# Side-chain changes in a minibinder against a Lactobacillales response regulator

The target is a two-component response regulator from Lactobacillales.

Target sequence: MYKIAICDDEELQSTLLEKMIDTYMINQGLEVDIDIYSSGESLLRGIRNQEIVYQMIFLDIEMDGINGIETAKFIRESDQQVLLNYITSFDDYTLQSFEVSPFRYLLKPVKENEIRILLDAAVDKISSDNQYLFVKVNRTQYQVRCDQIIRITSEKGRKLRITMCNNQEDIVYYARLKDIIANLGSSIFVQVNYGTIINLNYIERIEDTIVHLTNGDQEVISRGKKKKFVECYRNFIERSLGI

Starting binder sequence: LKGLTEEQRRRLEIARKKVDAVLKEVKDKGLGDSDAEVQMILSLMQSIFLQQLPREIAKEATKEAIKELMDIIFNR

Predicted starting complex, target first:
Amino acid sequence: MYKIAICDDEELQSTLLEKMIDTYMINQGLEVDIDIYSSGESLLRGIRNQEIVYQMIFLDIEMDGINGIETAKFIRESDQQVLLNYITSFDDYTLQSFEVSPFRYLLKPVKENEIRILLDAAVDKISSDNQYLFVKVNRTQYQVRCDQIIRITSEKGRKLRITMCNNQEDIVYYARLKDIIANLGSSIFVQVNYGTIINLNYIERIEDTIVHLTNGDQEVISRGKKKKFVECYRNFIERSLGI
Amino acid sequence: LKGLTEEQRRRLEIARKKVDAVLKEVKDKGLGDSDAEVQMILSLMQSIFLQQLPREIAKEATKEAIKELMDIIFNR
Repeated sequence: MYKIAICDDEELQSTLLEKMIDTYMINQGLEVDIDIYSSGESLLRGIRNQEIVYQMIFLDIEMDGINGIETAKFIRESDQQVLLNYITSFDDYTLQSFEVSPFRYLLKPVKENEIRILLDAAVDKISSDNQYLFVKVNRTQYQVRCDQIIRITSEKGRKLRITMCNNQEDIVYYARLKDIIANLGSSIFVQVNYGTIINLNYIERIEDTIVHLTNGDQEVISRGKKKKFVECYRNFIERSLGI
Repeated sequence: LKGLTEEQRRRLEIARKKVDAVLKEVKDKGLGDSDAEVQMILSLMQSIFLQQLPREIAKEATKEAIKELMDIIFNR
């Protein structure tokens, strides 16, 4: 069951997109529930007051009142997982500074082929079994969801620190980075220096050799790791685009 | 990108010009530092190719453009 929101103040656009998504889901034998909102404000009320959790949201950027970018910022305050797709009507693009990373950024008119490729990638991402890192603390073994790990760092005393998303507490336990690398999914994790593995999903920005993470932490890409990092990042991007 | 019909080659040239303009703006303005900028640029380039070309041709053209973008971002 997929919960999808479409937020566009133009009813015809919302209806066309709804039909494309319905057609895709029927052809894949997937169950979907699509909610249509005519404003960012109504979408935010639906999420907050009705406790609705969406897997995907399609946001028109150009809406009266709160625009799609502002709407996305509010959504991310409480939901780091939802796939956000922006839709715009620009004839000539003008690159803007967005603070919220999209899953897709689409030009109007949105074509069925584009939606199929987007949905192929999104369904693959959502329906994939989450990988777990098994962590032993005080003789008890725990499962940690890899998609919730921002970073893993080495500490003194042969310990690793796992930095978790969504204000969860760090996990500290006895292990070495080299021993856990084989158990980590190489599609989203990369070692940036001797003591640090980061999750590519949590990159906020990269300045030269400094990676800024979404939790405000910074990590340095060592000279010897830069070539591998760029390769891993490119592969991550290609997979995310469905290519 | 080999084996293209004459029409597909023409459409690739149209899309390529638009993507080249995007990459020039990235280079000229020093864009691509933030993940939001990177994701927007990638999705835009893919959309430009998909509006002109079949899925498989657009896929290969997008991969080439991604490589160019990575060179711009990491070699400035």

All structures and binding effects here are computed predictions, and none has been measured in an experiment.

## S47L

The first mutant replaces S47, in the binder's second helix, with leucine. The starting design has no reliably predicted position on the target, so the serine has no contacts to describe. The mutant ranks lower, and the start remains the running best. The change trades a small hydroxyl side chain for a larger hydrophobic one, but this mutant's placement is also uncertain, so contacts cannot explain the drop.

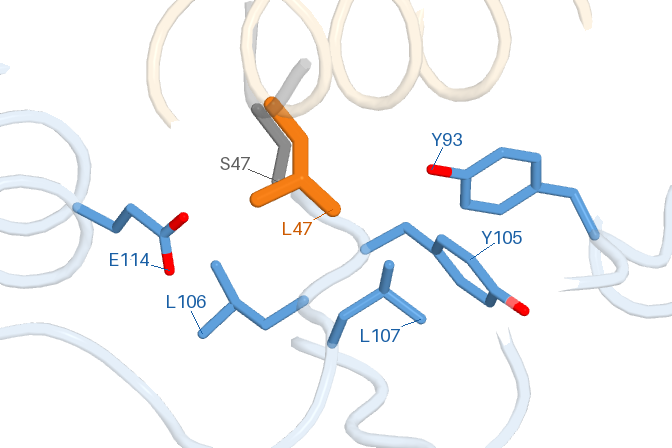
S47L near target Y105, L106, L107 and E114, with the old side chain in gray, the new one in orange and target residues in blue. These views use one predicted model apiece and draw its polar contacts as dashes; some don't hold up in repeat predictions, and the text doesn't count them.

## I66L

Binder I66, in the third helix and also without dependable contacts, becomes leucine. This mutant scores below the start and is dropped. Leucine keeps the size and hydrophobicity of isoleucine while moving its branch point. With neither complex modelled convincingly, the reason stays open.

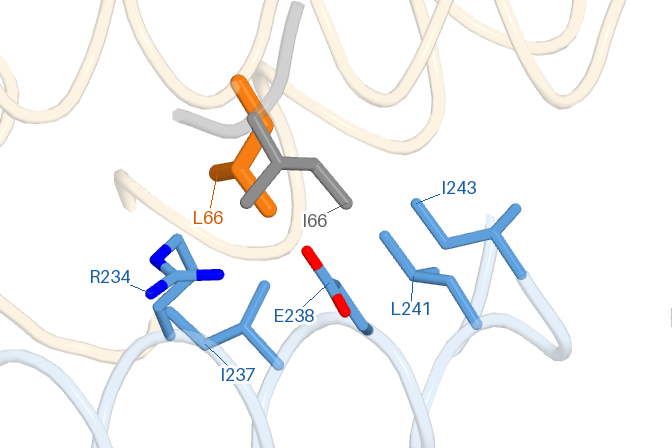
I66L shown with target I237, E238 and L241.

## R55D

Next, R55 in the binder's third helix becomes aspartate, reversing the charge of a residue whose partners cannot be assigned. The mutant ranks far higher and becomes the running best, so R55D is carried forward.

The binder now has a credible position on the target. D55 forms a salt bridge with target R116, hydrogen-bonds to N113 and rests against I117. An arginine in the same place would bring positive charge close to R116, so the change probably turns repulsion into attraction.

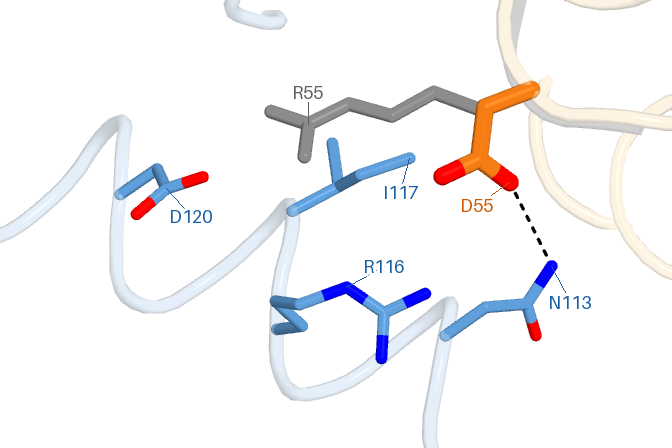
R55D shown with target N113, R116 and I117.

## M70F

M70, in the binder's third helix, lies against target Y233 and I237. With phenylalanine there, the design scores level with the running best, and methionine stays. The ring keeps both partners and adds V230 and R234. Elsewhere, binder D35 gains a hydrogen bond to target Y233, while binder L42 loses touch with target L241. Methionine may already cover this patch well enough that a ring adds little.

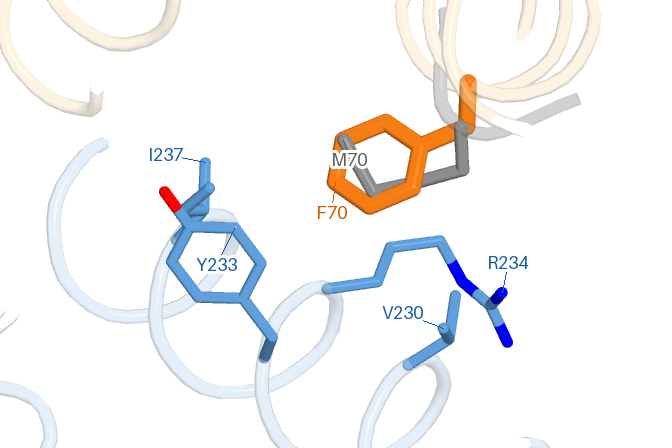
M70F beside target V230, Y233, R234 and I237.

## D33E

Binder loop residue D33 makes a backbone-to-backbone hydrogen bond with target I206 and sits near the similarly charged E207. Lengthening it to glutamate leaves the ranking about where it was, and the change is not kept. Both the hydrogen bond and the nearby like charge persist, which likely explains the tie.

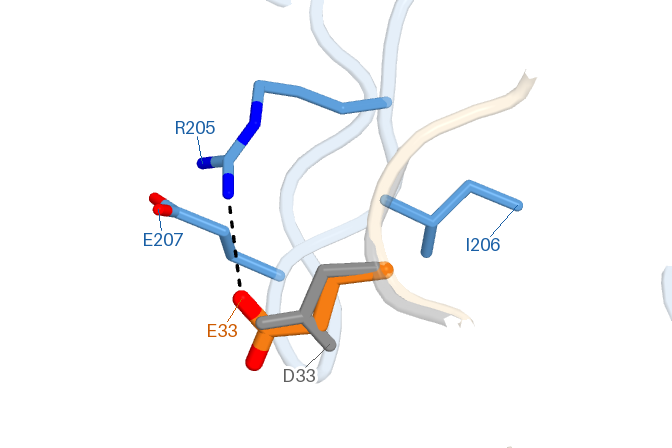
D33E beside target R205, I206 and E207.

## M40S

From the binder's second helix, M40 reaches target L95, F98 and Y105. The serine mutant is inferior to the running best by the score. S40 retains only the F98 contact, suggesting that a short polar side chain leaves too much of this hydrophobic, aromatic patch uncovered. M40 stays.

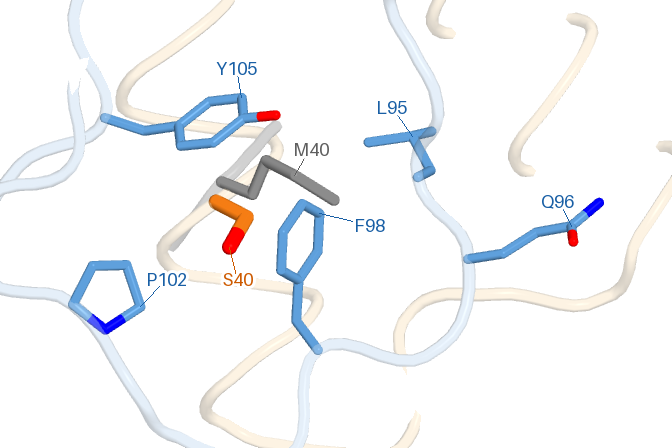
M40S among target L95, F98 and Y105.

## K59M

Binder K59, which leans on target I243 from the third helix, becomes methionine. The mutant ranks alongside the running best and is set aside. M59 touches target I117 as well as I243, and binder M70 picks up target R234, but binder Q51 loses its hydrogen bond to target E114. The gains and the loss may roughly cancel.

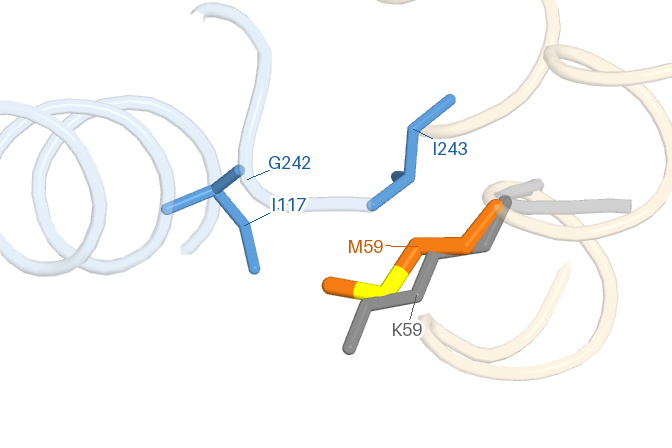
K59M shown with target I117 and I243.

## V38I

V38, in the binder's second helix, only grazes target Y233 and I237. Changing it to isoleucine makes no real difference to the score, so valine remains. The longer side chain settles against Y233, and binder M40 gains contact with target Q96. Apparently this small addition of packing is too little to matter.

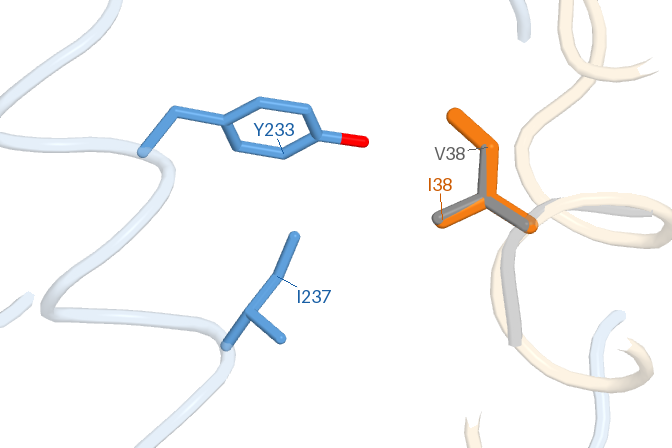
V38I beside target Y233 and I237.

## A36Y

Binder A36, in the second helix, sits against target F98 and S101, with a backbone hydrogen bond to S101. The tyrosine mutant scores far below the running best and is discarded. Y36 still touches F98, but both the packing and the hydrogen bond with S101 disappear. The likely problem is space: a large ring may keep the helix from approaching this target loop as closely as a methyl group allows.

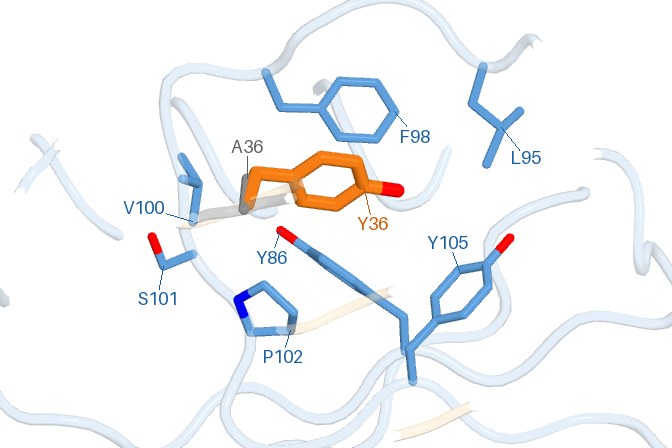
A36Y among target F98, V100, S101 and P102.

## L42A

L42, also in the binder's second helix, contacts target I237 and L241 and is cut back to alanine. By the score, this mutant is far superior. It becomes the running best, carrying R55D and L42A.

A42 only brushes the former partners, but its neighbours adjust. Binder D35 gains packing with target I203 and a hydrogen bond to Y233, and binder V38 also meets Y233. In exchange, D35 stops packing against target E204, and binder M70 leaves target I237. Leucine may have been a wedge whose removal lets the helix seat better, so even a contact between hydrophobic residues can be worth giving up.

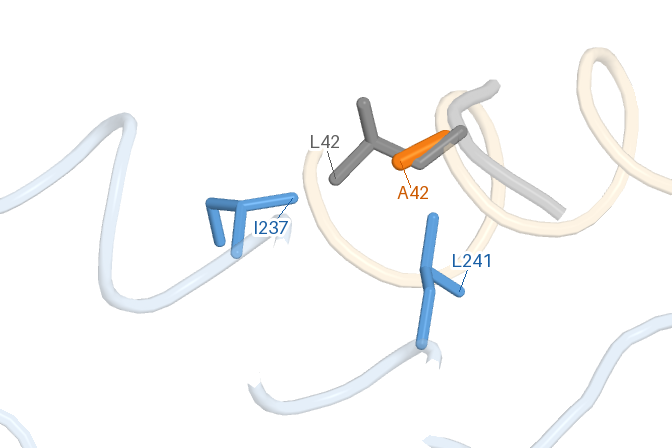
L42A beside target I237 and L241.

## D35L

Near the start of the binder's second helix, D35 now hydrogen-bonds to target S101 and Y233, touches I203 and pairs its backbone with that of E204. A leucine here ranks higher, and D35L joins R55D and L42A in the running best.

L35 preserves the backbone bond and nestles against target I203, Y233 and F236. Binder Q39 takes over hydrogen bonding to target S101, although binder V38 loses its Y233 contact. This largely nonpolar pocket probably suits leucine better than a carboxylate, which is costly to pull out of water even when it finds hydrogen bonds.

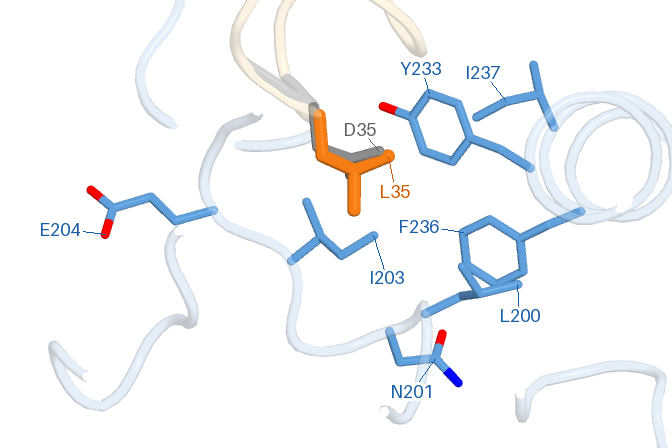
D35L among target I203, E204, Y233 and F236.

## S34H

Binder loop residue S34 makes only glancing contact with target F98, E204 and R205. With histidine in its place, the design scores about the same as the running best, so serine stays. H34 lies against R205, and binder D33 is no longer close to the negative charge of target E207. Both shifts look helpful, but neither seems to carry much weight.

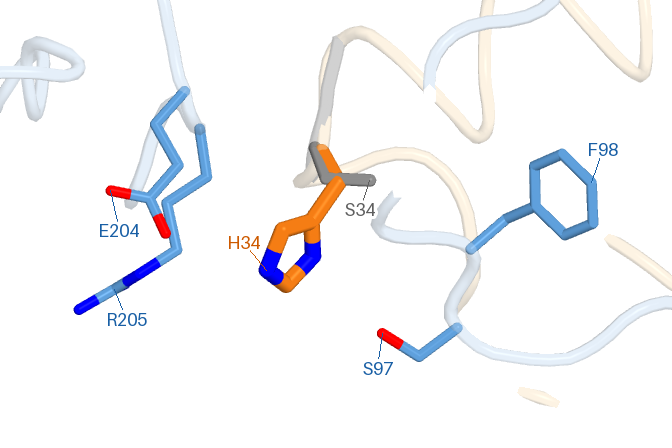
S34H shown with target F98, E204 and R205.

## A36Q

Binder A36, which in the running best rests against target S101, becomes glutamine. The mutant ranks lower, and alanine is retained. Q36 keeps the S101 contact and binder I41 gains one with target L95, but binder Q39 loses its hydrogen bond to S101 and its packing against target P102. Together with the tyrosine result, this points to a site with little room for a larger side chain, even a flexible one.

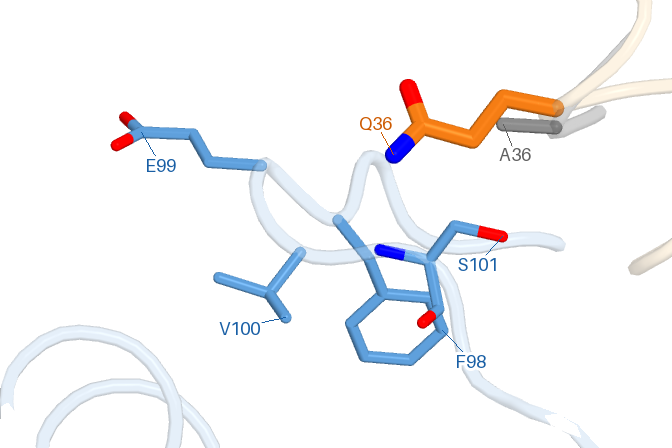
A36Q beside target F98, E99, V100 and S101.

## K63L

K63, in the binder's third helix, lies along target E238 and I243. Swapping it for leucine gives a design neither superior nor inferior by the score, and the running best is unchanged. L63 touches the same residues, while binder I66 loses contact with target I237. Lysine probably contributes here through its hydrocarbon stem, which leucine can imitate, more than through its charge.

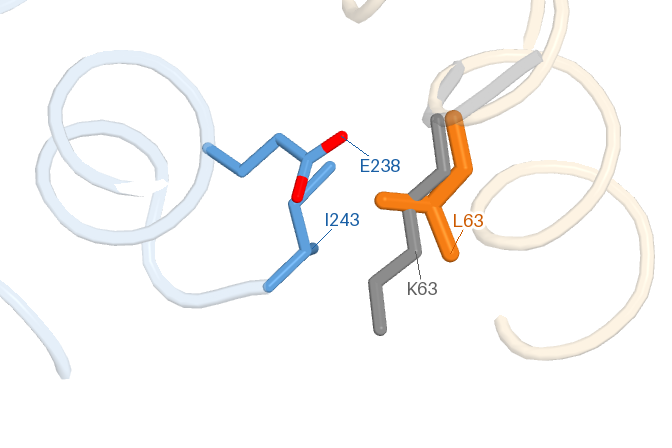
K63L beside target E238 and I243.

## D33V

Binder D33, still backbone-bonded to target I206 and close to E207, is changed to valine. The mutant ties with the running best and is not carried forward. V33 removes the like-charge pairing, adds contact with target R205 and keeps the backbone bond. Since glutamate and valine each match aspartate, this loop position appears to work mainly through its main chain.

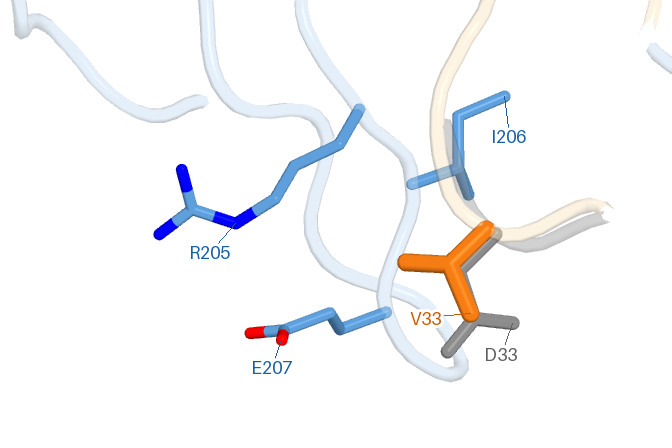
D33V shown with target R205, I206 and E207.

## I66L with R55D, L42A and D35L

In the running best, binder I66 contacts target I237 and E238 from the third helix. Changing it to leucine in this background leaves the rank essentially unmoved, so isoleucine stays. L66 holds the same partners. In the binder's first helix, K18 and V22 gain contact with target Y93, and E25 with target T94, while binder D33 ends up farther from target E207. The same change scores below the starting design when made there, so its effect seems to depend on the surrounding sequence.

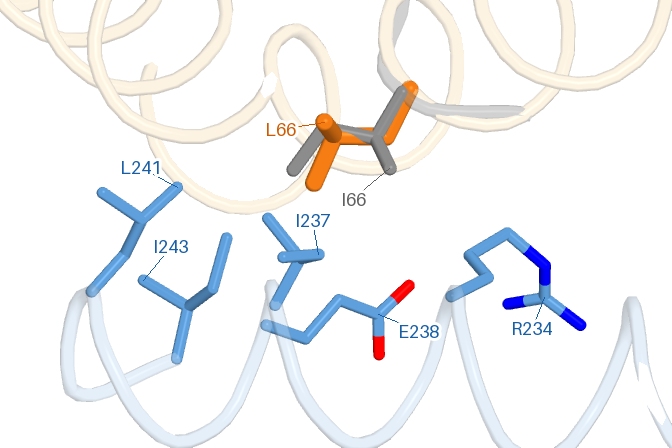
I66L among target R234, I237, E238 and I243.

## What this target wants from a binder

The best design overall carries R55D, L42A and D35L. It ranks far higher than the start, and its interface is predicted with confidence.

Final sequence: LKGLTEEQRRRLEIARKKVDAVLKEVKDKGLGDSLAEVQMIASLMQSIFLQQLPDEIAKEATKEAIKELMDIIFNR

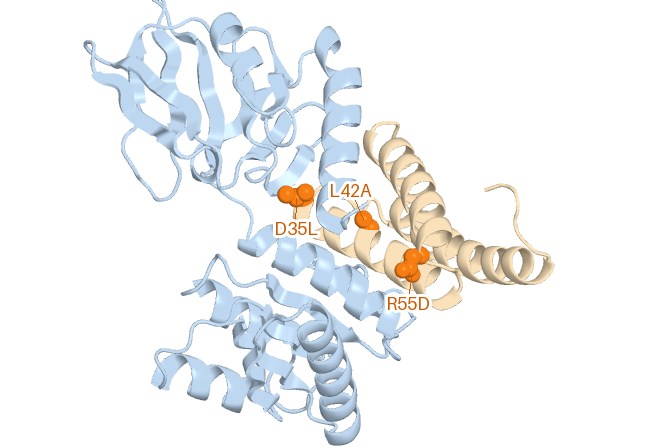
The whole final complex, with the target in pale blue, the binder in pale orange and the changed side chains L35, A42 and D55 as orange spheres.

The predictions favor an acidic residue at binder position 55, facing target R116 and N113. Along the second helix, they favor hydrophobic side chains at 35 and 40: leucine against target I203, Y233 and F236, and methionine across L95, F98, P102 and Y105. Positions 36 and 42 do best with alanine, apparently because the helix needs room to approach the target.

The modelled interface also includes hydrogen bonds from binder S47 and Q51 to target E114 and the L107 backbone, and packing of binder F74 against target I206, F229, V230 and Y233. Q51 and F74 are never varied, so their importance is inferred from the structure alone.

The things to avoid are arginine at 55, aspartate at 35, bulk at 36 or 42, and a short polar residue at 40. Leucine at 47 is disfavored too, though it is tried only in the starting design. The changes tried at 33, 34, 38, 59, 63 and 70 are tolerated without benefit, as is leucine at 66 in the final background. Extra contacts alone do not improve predicted binding, which responds more to matching charge, polarity and size at a few sensitive positions.